User: How does this nanobody sit on its target, a dinitrogenase iron-molybdenum cofactor biosynthesis protein from Spirochaetota?

Target: MKTAIPTNDKISISNVFGRAEYFAIFDESGIVEILDNRENAKLPGGAGINTAQALIKNEVNRIITIDFGPKAKDTIKDRNIEVIMVKEEKTINDLIKQYK

Starting nanobody: EVQLVESGGGVVQPGGSLRLSCVASRIIFSDSIFAWYRQTPGNQRDWLATILIGGETNYADSVKGRFTVSRDNAKNTVYLQMNSLRPEDTALYYCRDVVTGYWGQGTLVTVSS

Co-folded model of the target and the binder:
Amino acid sequence: MKTAIPTNDKISISNVFGRAEYFAIFDESGIVEILDNRENAKLPGGAGINTAQALIKNEVNRIITIDFGPKAKDTIKDRNIEVIMVKEEKTINDLIKQYK
Amino acid sequence: EVQLVESGGGVVQPGGSLRLSCVASRIIFSDSIFAWYRQTPGNQRDWLATILIGGETNYADSVKGRFTVSRDNAKNTVYLQMNSLRPEDTALYYCRDVVTGYWGQGTLVTVSS
């Protein structure tokens, strides 16, 4: 299972999804990739759609995020991707330990 | 090009210790995340440990309590301290820069009497 966490600093979860600069991607083997999302984050519109598409392309099965907009939700519709909403800022390491 | 050079491998008796080093060049070391892996012949690379930018660490269950990953940003170096070594720890050990995806060439550890 591949889980993606939006981040701007590679340390903490970002408050935003589509305009996050990076995604930390982890599985049972720990962090397997830092996805560079800066091209999508800079888009004048459609950042949420394009970011969601990038996660689909990277075979992400689960997203842990503070924010998740309706355009991103529509983009992952019918894709068997779980979205876990969290309400407070946490470190990526704490989230990995909690959700494995 | 990013370059990662592992060293410190060798032959050690069971119960012994080794410290591996990974010197990184042509990257902004303090902005990267490093992981250690190992590989035995005929198998895929197994993840062992990750050290994040802030120094936080995560370990595979098979090595937790025996292996410690650390980093020295001033020396552009990641370390893997391996204690209580066992014959099954015999492998080629790799350092990886998770942000760029680059791998080192590996250093061989043999645990044998």

Advisor: With each chain numbered sequentially, CDR1 Ile33 touches target Ile34, and framework Trp47 meets target Ser29 and Gly30. CDR2 reaches target Lys10, Ile11 and Asn93, while CDR3 lies along target Ile31 to Ile34 and touches Lys10. All structures are predicted, and each effect comes from comparing computed interfaces, not from measurement.

User: What does p.Glu56Pro do in the binder's CDR2?

Advisor: It is a large predicted gain and becomes the parent sequence. Both residues rest against target Asn93, so contacts alone do not explain it. Proline may stiffen the loop in a suitable shape.

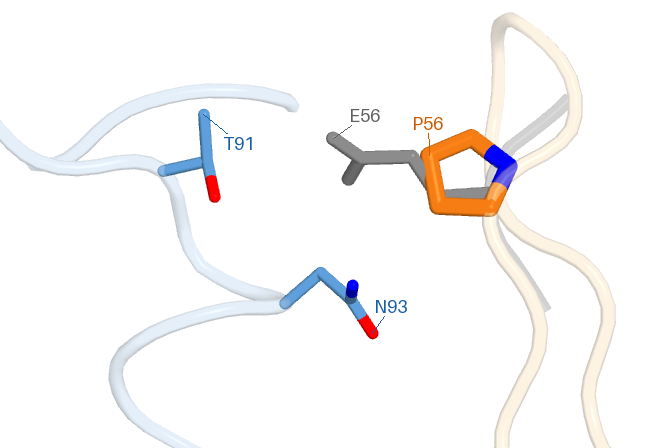
Binder p.Glu56Pro beside target Thr91 and Asn93, with the old side chain gray, the new orange and target residues blue. The close-ups each come from a single predicted structure, whose polar contacts are dashed; a bond that most other predictions lack is treated as absent in the text.

User: And p.Thr57Asp next door?

Advisor: It is predicted to be strongly deleterious. Threonine only grazes target Asn93 and Lys97, yet aspartate leaves no reliably placed complex. Its charge may be poorly accommodated.

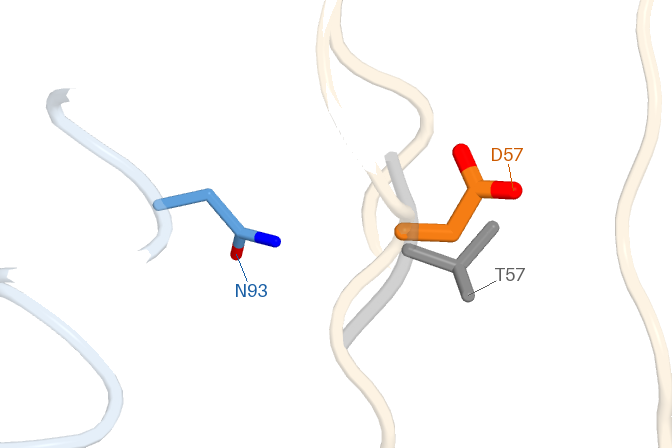
Binder p.Thr57Asp beside target Asn93.

User: What about p.Thr50Gly in CDR2?

Advisor: The prediction is neutral, so Thr50 stays. Neither residue touches the target consistently in this setting.

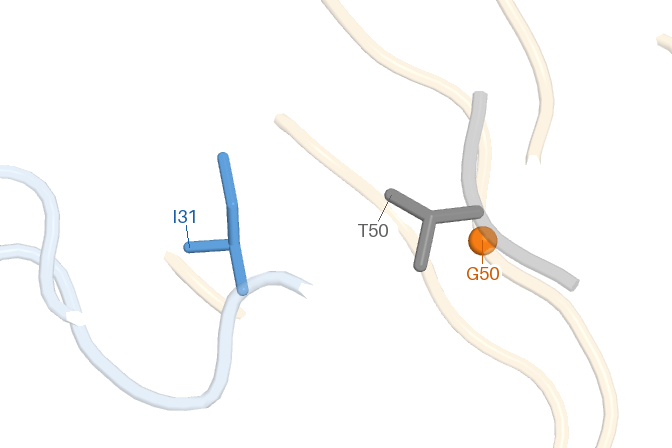
Binder p.Thr50Gly beside target Ile31.

User: How does p.Val99Leu fare in CDR3?

Advisor: It brings a large predicted loss. Valine leans on target Lys10, whereas the leucine design has no dependable placement. A longer, differently branched side chain may not fit.

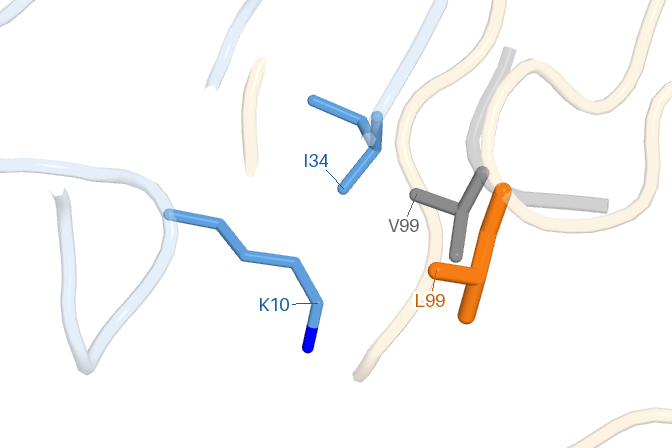
Binder p.Val99Leu with target Lys10 and Ile34.

User: And p.Ile53Phe in CDR2?

Advisor: The predicted loss is large. Isoleucine sits against target Lys10 and Ile11, but phenylalanine leaves the docking uncertain, perhaps because a flat ring matches that surface poorly.

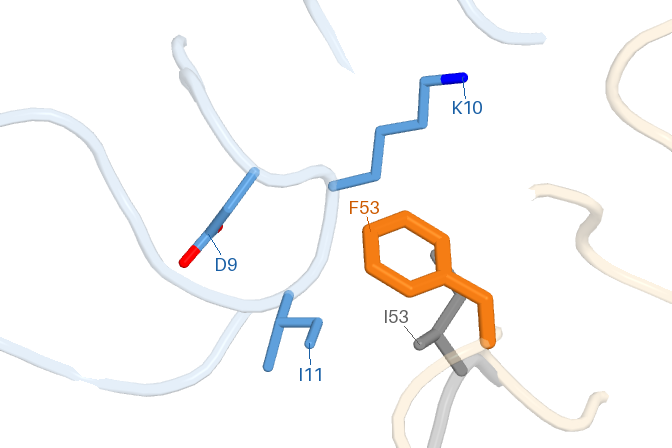
Binder p.Ile53Phe with target Asp9, Lys10 and Ile11.

User: What about p.Ile53Arg?

Advisor: This is predicted to be strongly deleterious. No convincing arrangement replaces isoleucine's contacts. Arginine may disrupt nonpolar packing while bringing positive charge near target Lys10.

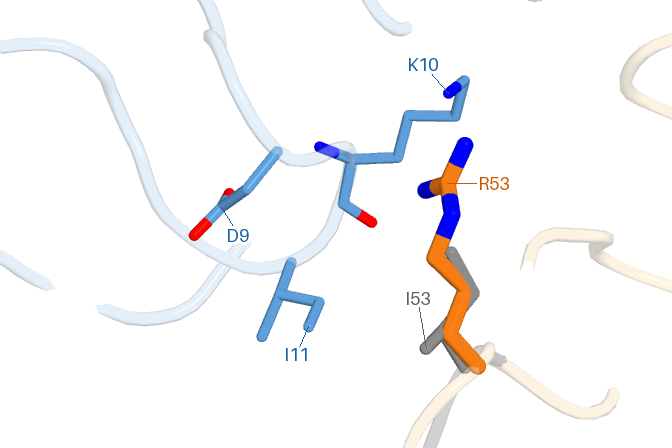
Binder p.Ile53Arg overlaid on the parent's pose, with target Asp9, Lys10 and Ile11.

User: Back in CDR3, what does p.Val99Tyr do?

Advisor: It gives a large predicted loss. Valine's contact with target Lys10 gives way to an unsettled complex. Together with leucine, this suggests limited room here.

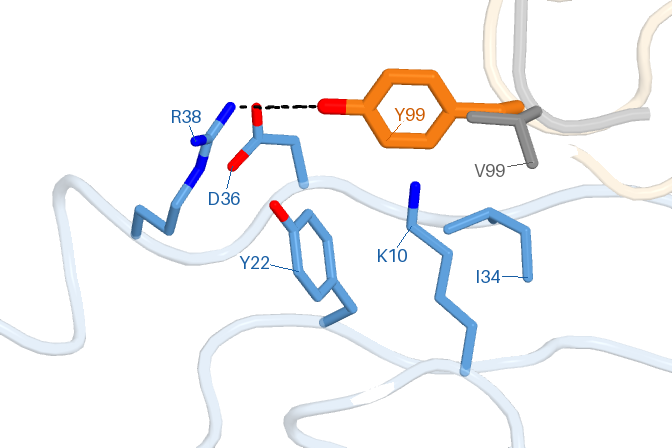
Binder p.Val99Tyr with target Lys10, Tyr22, Ile34, Asp36 and Arg38.

User: How about p.Ile53Leu?

Advisor: It is predicted to be deleterious, though less so than phenylalanine or arginine. Leucine still touches target Lys10 and Ile11, so the difference may lie in how isoleucine's branching fits them.

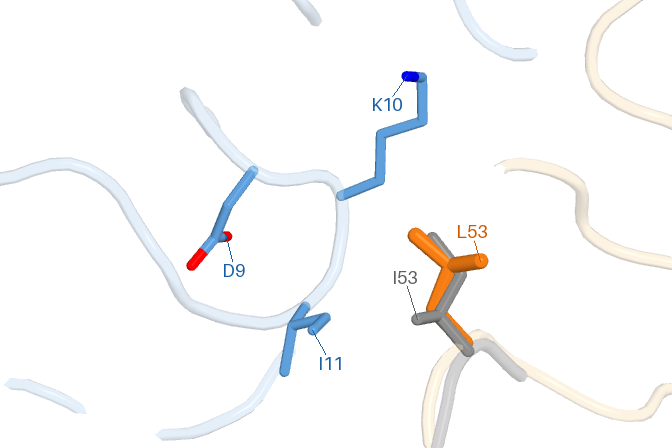
Binder p.Ile53Leu near target Asp9, Lys10 and Ile11.

User: What happens with p.Ile33Gly in CDR1?

Advisor: A large predicted loss follows. Glycine removes the side chain that meets target Ile34, and the binder's placement becomes doubtful. Lost hydrophobic contact and added flexibility could both contribute.

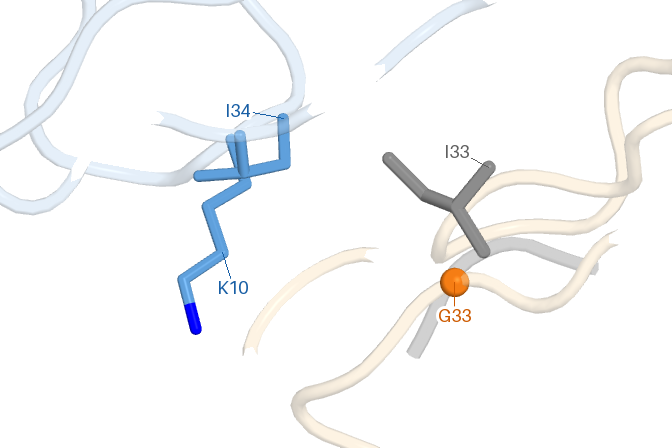
Binder p.Ile33Gly near target Lys10 and Ile34.

User: And p.Asp31Gln in the same loop?

Advisor: It is predicted to be neutral and is not kept. Both residues merely brush target Lys10, suggesting that the negative charge contributes little.

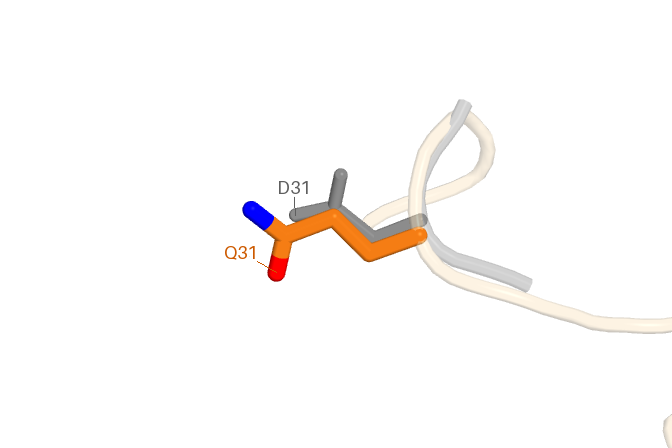
Binder p.Asp31Gln, with no target residue close enough to draw.

User: What does p.Val98Ile do in CDR3?

Advisor: It is predicted to be beneficial and joins Pro56 in the parent sequence. Like valine, isoleucine lies against target Ile31 and Glu33. Its extra carbon may fill the space better while preserving the branch near the backbone.

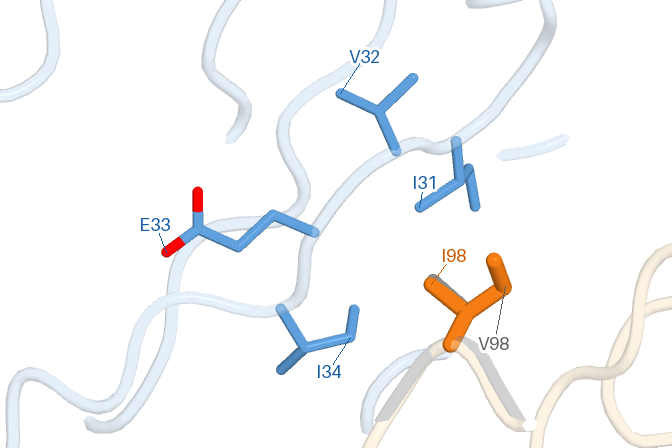
Binder p.Val98Ile along target Ile31 to Ile34.

User: And nearby p.Arg96Gly?

Advisor: That is a large predicted loss. Arginine donates a hydrogen bond to the backbone of target Val32, while glycine has no lasting contact. The long side chain probably anchors CDR3 to that strand.

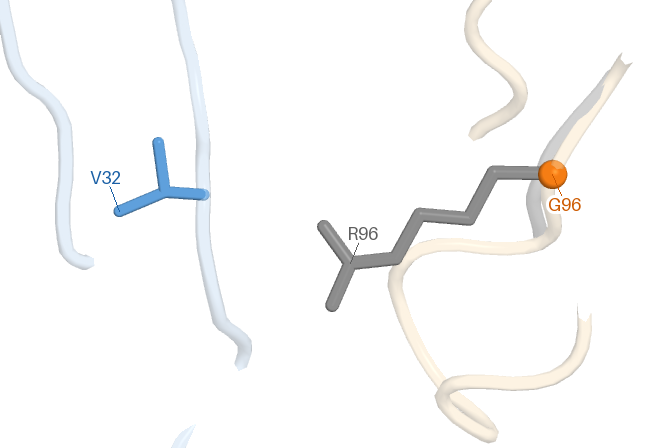
Binder p.Arg96Gly beside target Val32.

User: How does p.Ile98Phe compare with the parent sequence?

Advisor: It is predicted to be strongly deleterious. Isoleucine's fit against target Ile31 and Glu33 gives way to uncertain docking. The ring probably exceeds the available space.

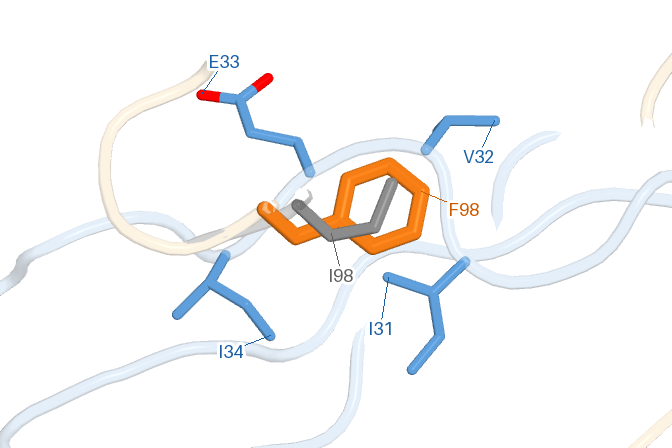
Binder p.Ile98Phe along target Ile31 to Ile34.

User: What about p.Asn58Ala in CDR2?

Advisor: The design shows a large predicted loss. In the parent sequence, asparagine hydrogen-bonds to target Asn93. Alanine's side chain cannot, which may explain why no trustworthy complex emerges.

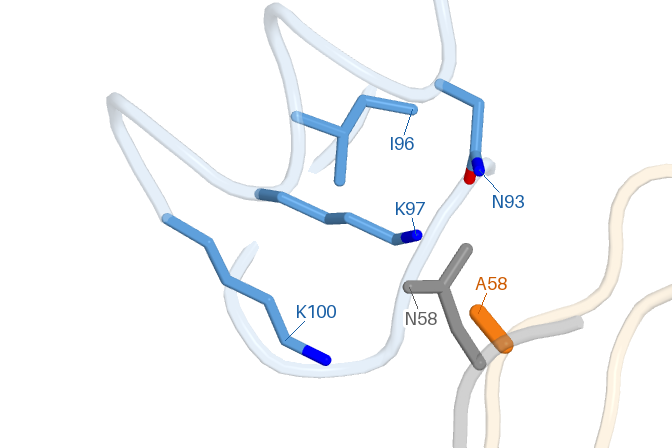
Binder p.Asn58Ala with target Asn93, Ile96, Lys97 and Lys100.

User: And p.Leu52Phe in that loop?

Advisor: It is a predicted gain and enters the parent sequence. Phenylalanine keeps leucine's contacts with target Ile31 and Asn93 and adds target Ile96, plausibly covering more hydrophobic surface.

Other contacts shift too. Binder Ile33 and Thr50 now touch target Ile31, and the binder's Thr57 backbone hydrogen-bonds to target Asn93. That asparagine loses its contact with binder Pro56 and its hydrogen bond with binder Asn58, while binder Trp47 loses its bond to the target's Ser29 backbone.

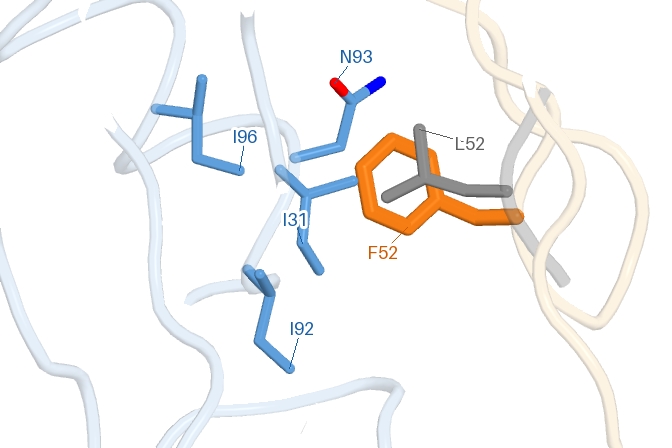
Binder p.Leu52Phe with target Ile31, Ile92, Asn93 and Ile96.

User: What does p.Asn58Arg do?

Advisor: It is predicted to be strongly deleterious. Asparagine now rests against target Lys97, and arginine leaves the binder without a clear position. Bulk or charge repulsion may be responsible; alongside alanine's result, this suggests a compact polar residue suits the site.

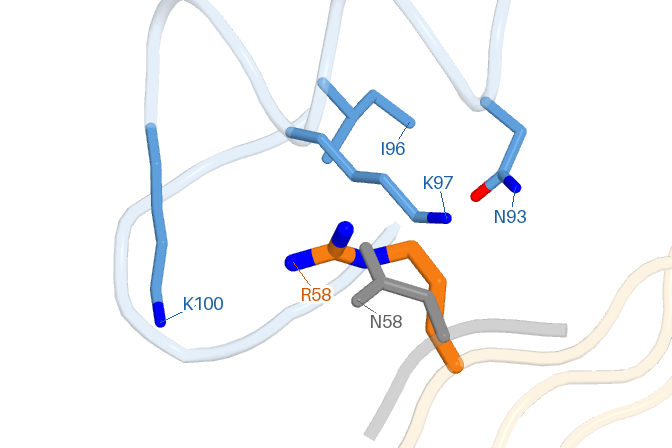
Binder p.Asn58Arg with target Asn93, Ile96, Lys97 and Lys100.

User: How about p.Ile98Glu?

Advisor: The predicted loss is large. Isoleucine meets target Ile31 and Glu33, whereas glutamate yields no credible docking. It probably sacrifices hydrophobic contact with the first and repels the second.

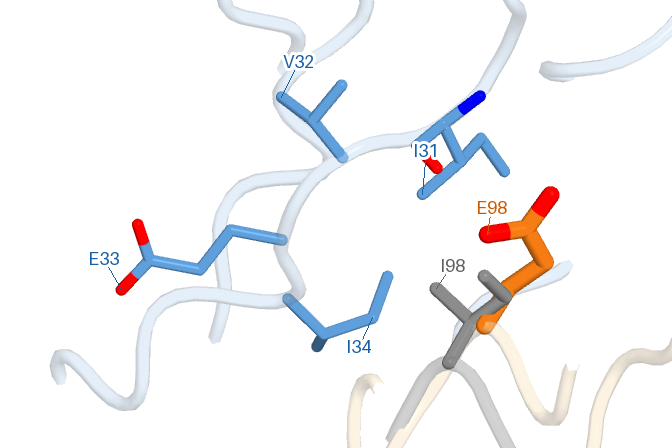
Binder p.Ile98Glu along target Ile31 to Ile34.

User: And p.Thr50Lys?

Advisor: It is predicted to be strongly deleterious. Threonine now touches target Ile31, and lysine makes the complex uncertain. Glycine's neutrality in an earlier parent suggests that the trouble is added length or charge beside a nonpolar surface.

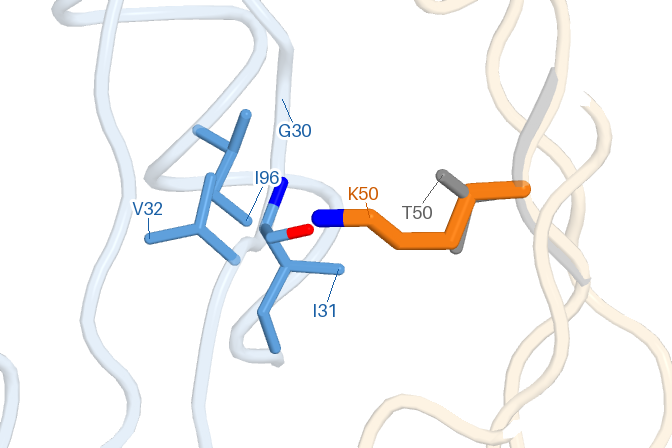
Binder p.Thr50Lys overlaid on the parent's pose, with target Gly30, Ile31, Val32 and Ile96.

User: What does p.Ile53Arg do in the current parent sequence?

Advisor: It is again a large predicted loss. Isoleucine still meets target Lys10 and Ile11, and arginine still gives no reliable placement, so the apparent mismatch survives the changes elsewhere.

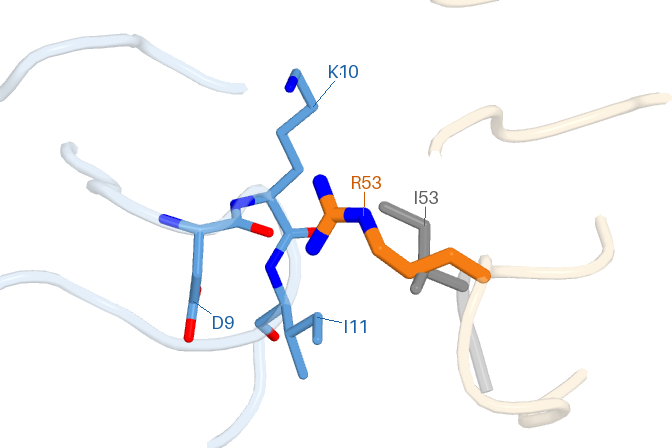
Binder p.Ile53Arg overlaid on the parent's pose, near target Asp9, Lys10 and Ile11.

User: Which design is best overall?

Advisor: The one carrying p.Leu52Phe, p.Glu56Pro and p.Val98Ile, a large predicted gain over the start with a confidently modelled interface.

Its sequence: EVQLVESGGGVVQPGGSLRLSCVASRIIFSDSIFAWYRQTPGNQRDWLATIFIGGPTNYADSVKGRFTVSRDNAKNTVYLQMNSLRPEDTALYYCRDIVTGYWGQGTLVTVSS

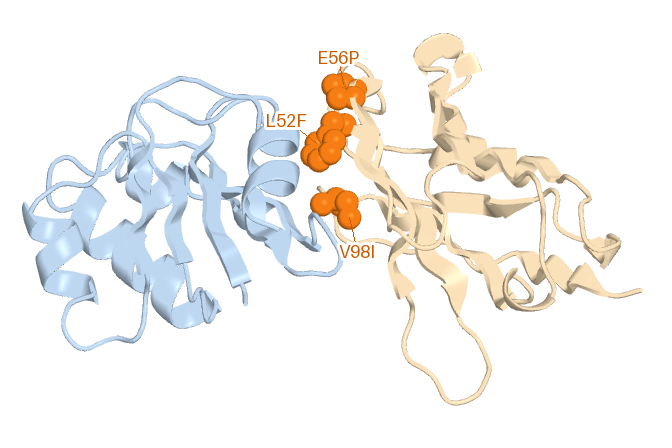
The whole final complex, with the target pale blue, the binder pale orange and side chains differing from the start as orange spheres.

User: What does this target want from a binder?

Advisor: The predictions favor closely fitted hydrophobic side chains around target Ile31: an aromatic at binder position 52, which also reaches target Ile96, and isoleucines at binder positions 33 and 98. Beside target Lys10, they favor binder Ile53 and Val99, both branched near the backbone; even leucine is a predicted loss at either site.

For polar contacts, they favor binder Arg96 bonding to the target's Val32 backbone, with compact, uncharged Thr57 and Asn58 facing the target helix at Asn93 and Lys97. Proline is favored at binder position 56, possibly for loop shape, since its direct contact does not persist.

They disfavor stripping the side chains from binder positions 33, 58 and 96, placing aromatic rings at 53, 98 or 99, and introducing positive charge at 50, 53 or 58 or negative charge at 57 or 98.